Side-chain replacements in an antibody Fv directed at UPF0102 protein CRIB_1856

The starting design was an antibody Fv, composed of heavy-chain (HC) and light-chain (LC) variable domains, that sat across a helix and the adjoining strand and loop residues of the bacterial UPF0102 protein CRIB_1856. All structures and changes in binding described here came from calculation, not experiment.

Target sequence: MNNIQKGRAGESIALRYLINNRANILETNYRINSGEIDIIAKINEELVFIEVKSRTSIKFGYPAEAVDYRKIRKIVNTAKYYILKNNLNNVPIRFDVIEIYLNDKKINHIVNAF

Starting design: VH: QVQLVQSGAEVKKPGASVKVSCKASGYTFTSYIINWVRQAPGQGLEWMGEINPKDGEVYYDEKFQGRVTMTRDTSISTAYMELSRLRSDDTAVYYCARDGPGYNMSLAYWGQGTTVTVSS VL: DIQMTQSPSFLSASVGDRVTITCRASQSVYRFLAWYQQKPEKAPKRLIYKASSLDSGVPSRFSGSGSGTEFTLTISSLQPEDFATYYCQQGAELPLTFGQGTKLEIK

In silico complex, binder last:
Amino acid sequence: MNNIQKGRAGESIALRYLINNRANILETNYRINSGEIDIIAKINEELVFIEVKSRTSIKFGYPAEAVDYRKIRKIVNTAKYYILKNNLNNVPIRFDVIEIYLNDKKINHIVNAF
Amino acid sequence: QVQLVQSGAEVKKPGASVKVSCKASGYTFTSYIINWVRQAPGQGLEWMGEINPKDGEVYYDEKFQGRVTMTRDTSISTAYMELSRLRSDDTAVYYCARDGPGYNMSLAYWGQGTTVTVSS
Amino acid sequence: DIQMTQSPSFLSASVGDRVTITCRASQSVYRFLAWYQQKPEKAPKRLIYKASSLDSGVPSRFSGSGSGTEFTLTISSLQPEDFATYYCQQGAELPLTFGQGTKLEIK
Repeated sequence: MNNIQKGRAGESIALRYLINNRANILETNYRINSGEIDIIAKINEELVFIEVKSRTSIKFGYPAEAVDYRKIRKIVNTAKYYILKNNLNNVPIRFDVIEIYLNDKKINHIVNAF
Repeated sequence: QVQLVQSGAEVKKPGASVKVSCKASGYTFTSYIINWVRQAPGQGLEWMGEINPKDGEVYYDEKFQGRVTMTRDTSISTAYMELSRLRSDDTAVYYCARDGPGYNMSLAYWGQGTTVTVSS
Repeated sequence: DIQMTQSPSFLSASVGDRVTITCRASQSVYRFLAWYQQKPEKAPKRLIYKASSLDSGVPSRFSGSGSGTEFTLTISSLQPEDFATYYCQQGAELPLTFGQGTKLEIK
């Protein structure tokens, strides 16, 4: 399975997980010229910006992968654009990471990851 | 145990350059951004810029653009900050600093500081 | 750039007092806010990250709250060792910016 196929599989799994946990999915693969966000959802009155990370197996260690600082900056800037465009300035927000371990069929949802 | 150990105090004349080193230990050097922050006597904290040690990519505060250069040597786990065309108002303590686990967009670990004095 | 403004700039209080320091951002920084303590001739020490998460080894009398543009650091029962200058810092965008500081003196 190539990296594109892993990403699509991981996003599909994350989406089902979120729906099963009562998330209201607002956007998938939201893109602007300067960045992208994998999933935007509303969960318990919060606007949640979600990065999905797909892996083949569980890694031990802490953290399993350091989050790319440049990618985090792009996600935050993209979220700012979405909030301004949709007049959501007064809505509580958070940034989550969902790690999908494809071979282990495991989900690690990191609330307020950044 | 994460440690950031900086080079010793420097006295410089206006127009000179200074290069401060920051040797990291206790973690994987290339996994975390190194930030540089300075503090003039009696003043607050001023962020200067950052370097990603993995690829050497930098981002500088506009105030220092054109005068600051941040580099690293991954073979010795050391980051460097060089400030050129020094002025008396560059007199400050210069810190290197790093985030904690999980990338919190803040500075969990700080070097001891390097005093740079610029005087005639 | 995001301007961070602390209030008060100077605070004098007694041991045992509840102390509150506020930090205001010129635009939303979401929860990307940290608090630092700095004692004379020492590097800053991070106390709080992500607005309300207490760093390891920081006494439980310290707490942080807020999101968006308004944040507070609270010391529930002031101790003699809490004499220091306190800074907030936003991490929502580069450049990272700090508040001007709050100098806390113990009567």

Residues were numbered sequentially along each chain. At one end of the target helix, Tyr69 rested against HC Ile33, Arg70 formed salt bridges with HC Asp55 and HC Glu57, and Ile72 met HC Tyr103 and HC Met105. Further along, target Arg73 paired with HC Glu50 and target Lys80 with LC Glu93. LC Tyr30 and LC Phe32 covered a hydrophobic patch made of target Val76, Ile83, Ile93, Phe95 and Phe114. Each trial was compared with the working design, meaning the best variant up to that point.

1. LC Leu94Phe, in CDR-L3, was predicted to diminish binding and was not kept. The leucine had lain against target Arg73, whose long side chain offers a nonpolar surface below its charged tip. A rigid aromatic ring may have fitted this space less well, but the variant could not be placed reliably, so its contacts remained unknown.

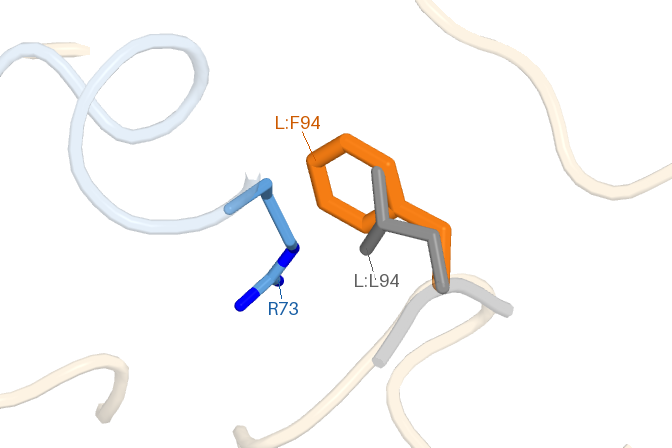
LC Leu94Phe is shown with the old side chain in gray, the new one in orange and target Arg73 in blue. These views use one predicted model apiece and draw its polar contacts as dashes; a bond that most other predictions lack is treated as absent in the text.

2. LC Ala92Tyr, in the same loop, scored below the working design. The alanine had only grazed target Val76, and no dependable structure emerged for the tyrosine variant. A marginal contact need not mean that there is room to fill, and this site may have been too confined for a large ring.

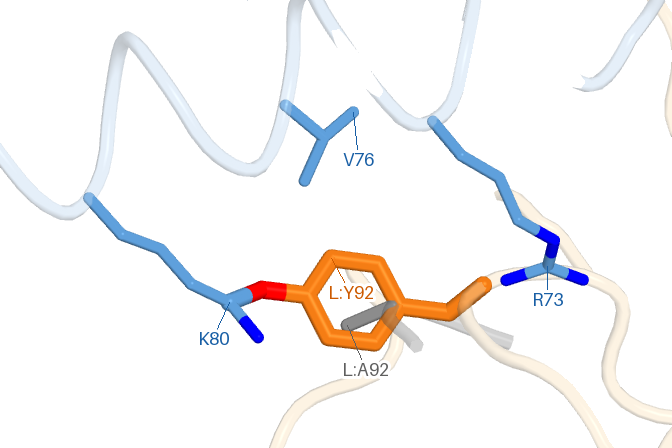
LC Ala92Tyr is shown with target Arg73, Val76 and Lys80.

3. HC Asn52Asp, in CDR-H2, was predicted to boost binding and was carried forward. Whereas the asparagine had scarcely reached target Arg70, the aspartate lay against it and formed a salt bridge. Because the two side chains are almost the same size, the gain probably came from the negative charge, which joined those of HC Asp55 and HC Glu57 around the arginine.

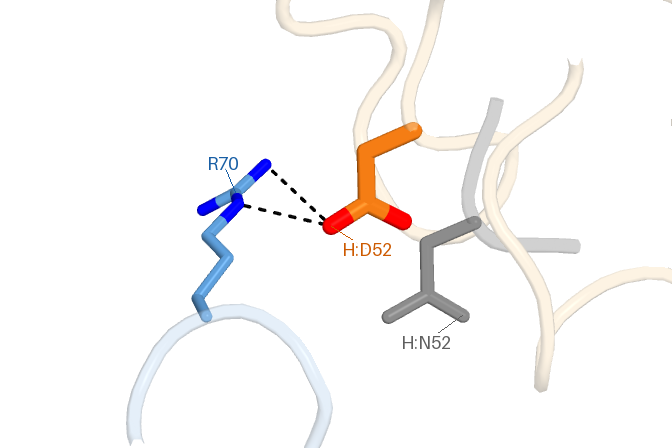
HC Asn52Asp is shown beside target Arg70.

4. HC Tyr103Glu, in CDR-H3, was strongly disfavored by the calculation. The tyrosine had made nonpolar contact with target Val67 and Ile72, while the glutamate variant had no trustworthy placement. The likely cost was the loss of a broad ring from a hydrophobic surface, perhaps compounded by the difficulty of stripping water from a carboxylate.

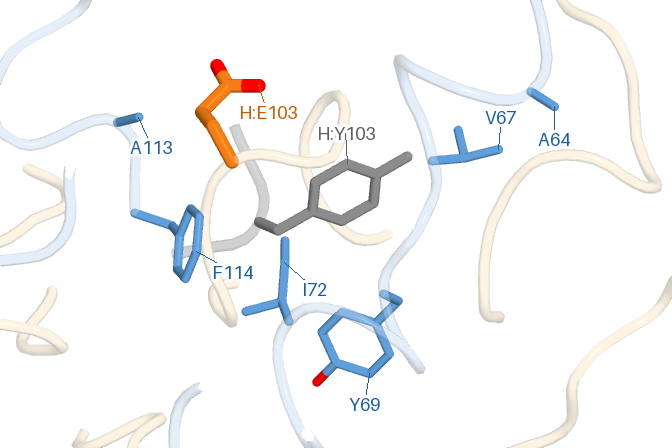
HC Tyr103Glu is shown among target Ala64, Val67, Tyr69, Ile72, Ala113 and Phe114.

5. With LC Phe32Ile, in CDR-L1, predicted affinity increased, and the replacement entered the working design. The phenylalanine had touched target Val76, Phe95 and Phe114, of which the isoleucine retained Val76 and Phe114. Elsewhere, HC Tyr103 gained contact with target Val97 and Ala113. The smaller, branched side chain may have kept the patch covered while letting CDR-H3 settle closer to the target.

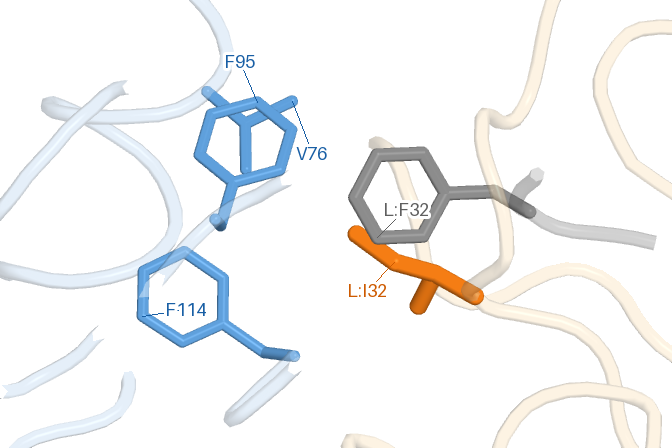
LC Phe32Ile is shown with target Val76, Phe95 and Phe114.

6. LC Arg31Gln, also in CDR-L1, was expected to give a weaker binder and was set aside. In the working design, the arginine formed a salt bridge with target Glu46 and hydrogen bonds to target Asn112 and the backbone of target Ile93. The glutamine merely brushed Ile93 and Asn112, apparently lacking the reach and charge to sustain that polar network.

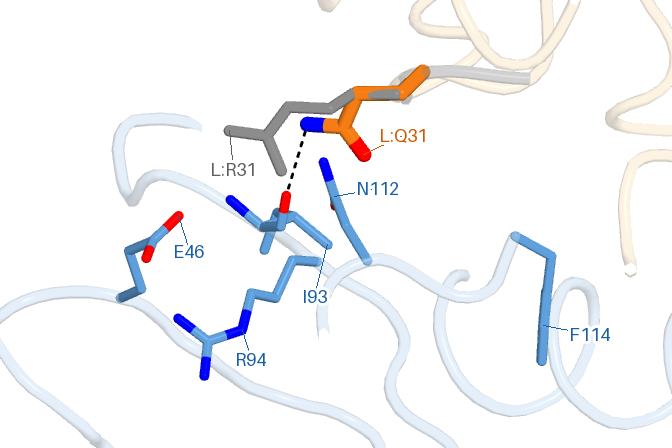
LC Arg31Gln is shown with target Glu46, Ile93, Arg94, Asn112 and Phe114.

7. LC Tyr30Trp, at the neighboring position, scored far below the working design. The tyrosine had rested on target Val76, Ile93 and Phe95. The tryptophan kept these contacts and extended to target Lys80 and Ile83, but the hydrogen bond from LC Gln27 to Lys80 disappeared. Wider contact thus brought no benefit, possibly because the bulkier ring disturbed the lysine's surroundings, although the contacts did not fully explain so large a decline.

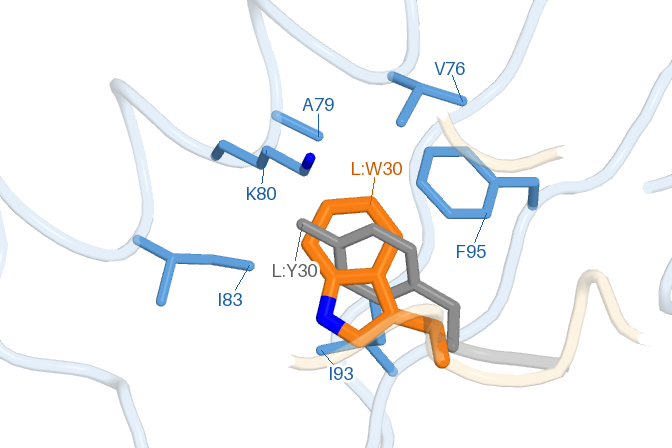
LC Tyr30Trp is shown among target Val76, Ala79, Lys80, Ile83, Ile93 and Phe95.

8. HC Asp99Pro, at the base of CDR-H3, was predicted to boost binding greatly and was retained. Both side chains lay against target Tyr69, and the differences appeared further along the loop. HC Tyr103 gained a hydrogen bond to target Glu99 and contact with target Ile110, while HC Asn104 formed a main-chain hydrogen bond with the backbone of target Ala113. Proline restricts backbone rotation and may have held the loop in a shape suited to the target. Removing a charge beside Tyr69 could also have contributed.

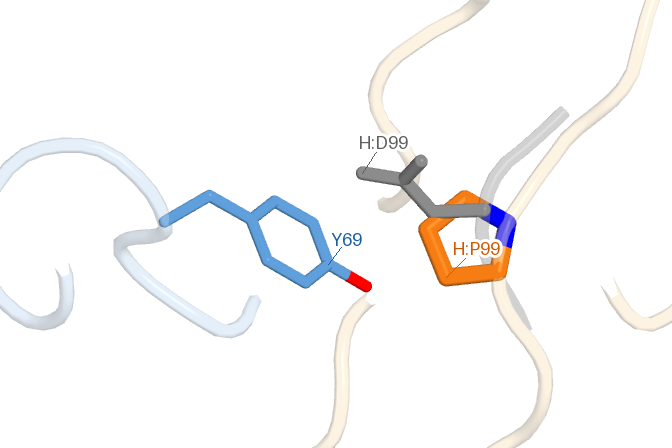
HC Asp99Pro is shown beside target Tyr69.

9. With LC Tyr30Lys, in CDR-L1, predicted affinity decreased sharply. The tyrosine had covered target Val76, Ile83, Ile93 and Phe95, and the position of the lysine variant was uncertain. A flexible, charged side chain would be a poor partner for this nonpolar patch. Together with the tryptophan result, this suggested that the site required both hydrophobic surface and a size close to that of tyrosine.

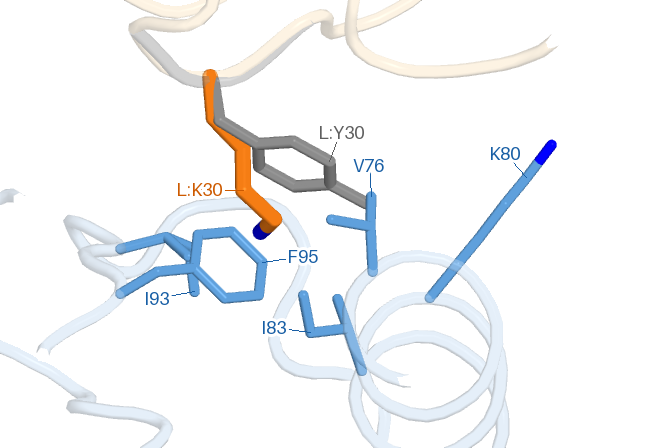
LC Tyr30Lys is laid onto the earlier design's pose, with target Val76, Lys80, Ile83, Ile93 and Phe95.

10. HC Tyr103Ile was expected to yield a much weaker binder. By this stage, the CDR-H3 tyrosine hydrogen-bonded to target Arg55 and Glu99 and nestled among target Val67, Ile72, Val97, Ile110, Ala113 and Phe114. The isoleucine reached only Ile72 and Phe114, and the adjacent HC Asn104 lost its interactions with Ala113 and Phe114. Since neither a charged nor an aliphatic residue could substitute, the pocket appeared to need the length, flat ring and polar tip that tyrosine combines.

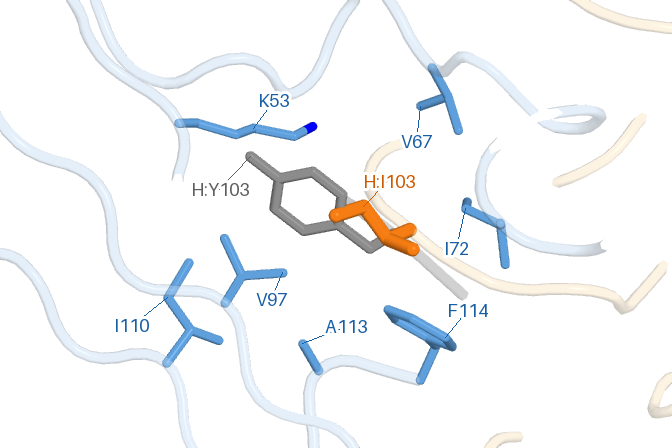
HC Tyr103Ile is shown among target Lys53, Val67, Ile72, Val97, Ile110, Ala113 and Phe114.

11. HC Tyr32Lys, in CDR-H1, left predicted affinity essentially unchanged and was not adopted. The original side chain had made only glancing contact with target Tyr69, whereas the lysine lay along that residue and hydrogen-bonded to it. The cost of ordering and partly desolvating a lysine may have offset the new bond.

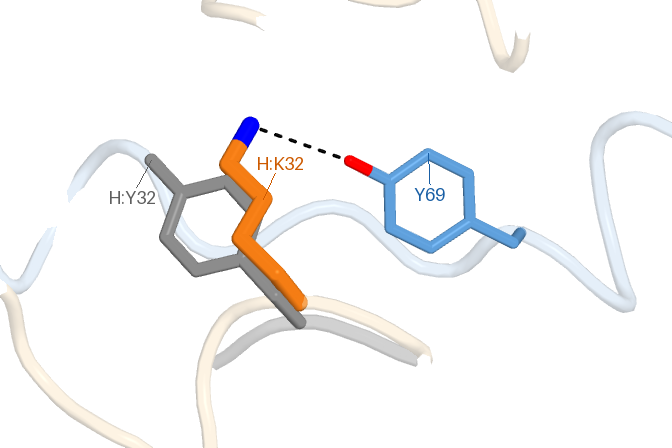
HC Tyr32Lys is shown beside target Tyr69.

12. The calculation disfavored LC Leu94Asp, in CDR-L3. The aspartate preserved the leucine's contact with target Arg73 and added a salt bridge to it. However, HC Tyr103 parted from target Val67, and HC Asn104 lost its hydrogen bonds to the backbone of target Ala113 and Phe114. A further acid may have offered little to an arginine already paired with HC Glu50. As phenylalanine had also scored lower, a medium-sized aliphatic residue seemed to suit this position.

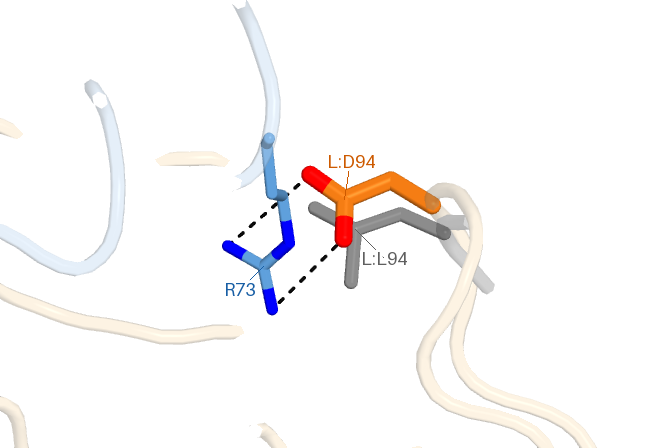
LC Leu94Asp is shown beside target Arg73.

13. HC Ser31Arg, in CDR-H1, scored about level with the working design, so the serine stayed. It had been at the very edge of contact with target Ala66 and Tyr69. The arginine leaned on Ala66 and hydrogen-bonded to the backbone of target Ala64, but such peripheral interactions compete with water and probably added little.

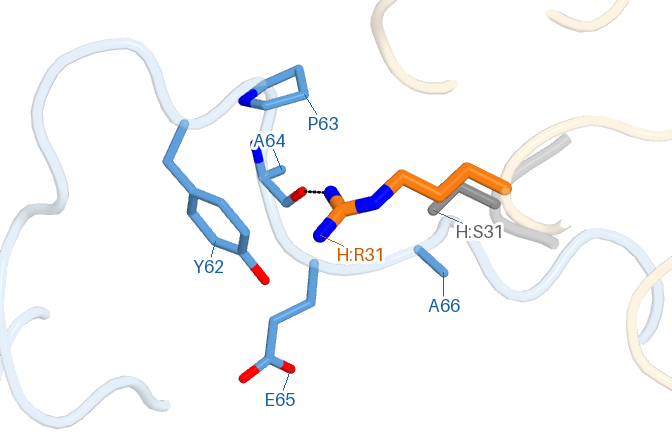
HC Ser31Arg is shown with target Tyr62, Pro63, Ala64, Glu65 and Ala66.

14. LC Ile32Phe, which restored the starting residue in CDR-L1, was predicted to diminish binding, and the isoleucine was kept. Here both side chains touched target Val76, Phe95 and Phe114. With phenylalanine, however, HC Asn104 lost its hydrogen bonds to the backbone of target Ala113 and Phe114. As in trial 5, the larger ring appeared to hinder the seating of CDR-H3.

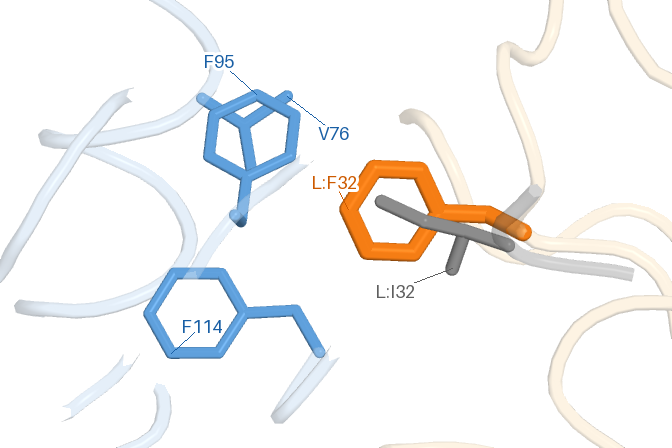
LC Ile32Phe is shown with target Val76, Phe95 and Phe114.

The highest-ranked design of the series carried HC Asn52Asp + HC Asp99Pro + LC Phe32Ile. It was expected to be a far stronger binder than the starting design, and its interface was modelled with confidence.

Final design: VH: QVQLVQSGAEVKKPGASVKVSCKASGYTFTSYIINWVRQAPGQGLEWMGEIDPKDGEVYYDEKFQGRVTMTRDTSISTAYMELSRLRSDDTAVYYCARPGPGYNMSLAYWGQGTTVTVSS VL: DIQMTQSPSFLSASVGDRVTITCRASQSVYRILAWYQQKPEKAPKRLIYKASSLDSGVPSRFSGSGSGTEFTLTISSLQPEDFATYYCQQGAELPLTFGQGTKLEIK

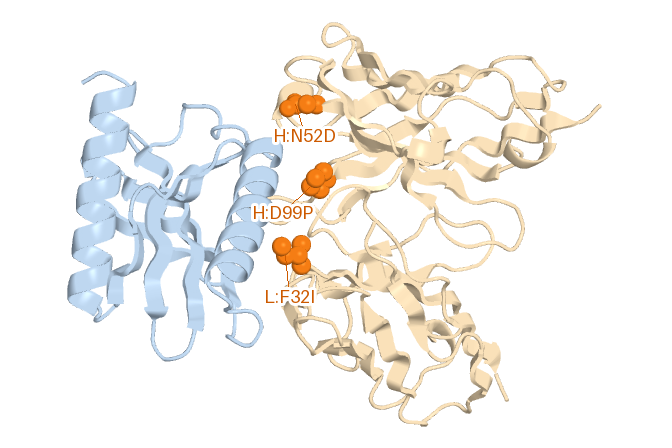
The whole final complex is shown with the target in pale blue, the binder in pale orange and the side chains of HC Asn52Asp + HC Asp99Pro + LC Phe32Ile as orange spheres.

Overall, the predictions favored an interface anchored by tyrosines. HC Tyr103 filled the pocket around target Ile72, Val97 and Phe114 while bonding to target Arg55 and Glu99, and LC Tyr30 covered the patch around target Ile93 and Phe95. Proline at HC 99 and the smaller hydrophobic isoleucine at LC 32 were preferred, apparently because they helped seat HC Tyr103 and let HC Asn104 bond to the target backbone. The favored charges were an acidic cluster at HC 52, 55 and 57 around target Arg70 and a long basic residue at LC 31, while HC Glu50 and LC Glu93 remained paired with target Arg73 and Lys80, respectively.

The predictions argued against charging or resizing either anchoring tyrosine, placing aromatic rings at LC 32, 92 or 94, and introducing an acid at LC 94. Basic residues at HC 31 and 32 made little difference. New local contacts were not favored when they came at the expense of hydrogen bonds elsewhere in the interface.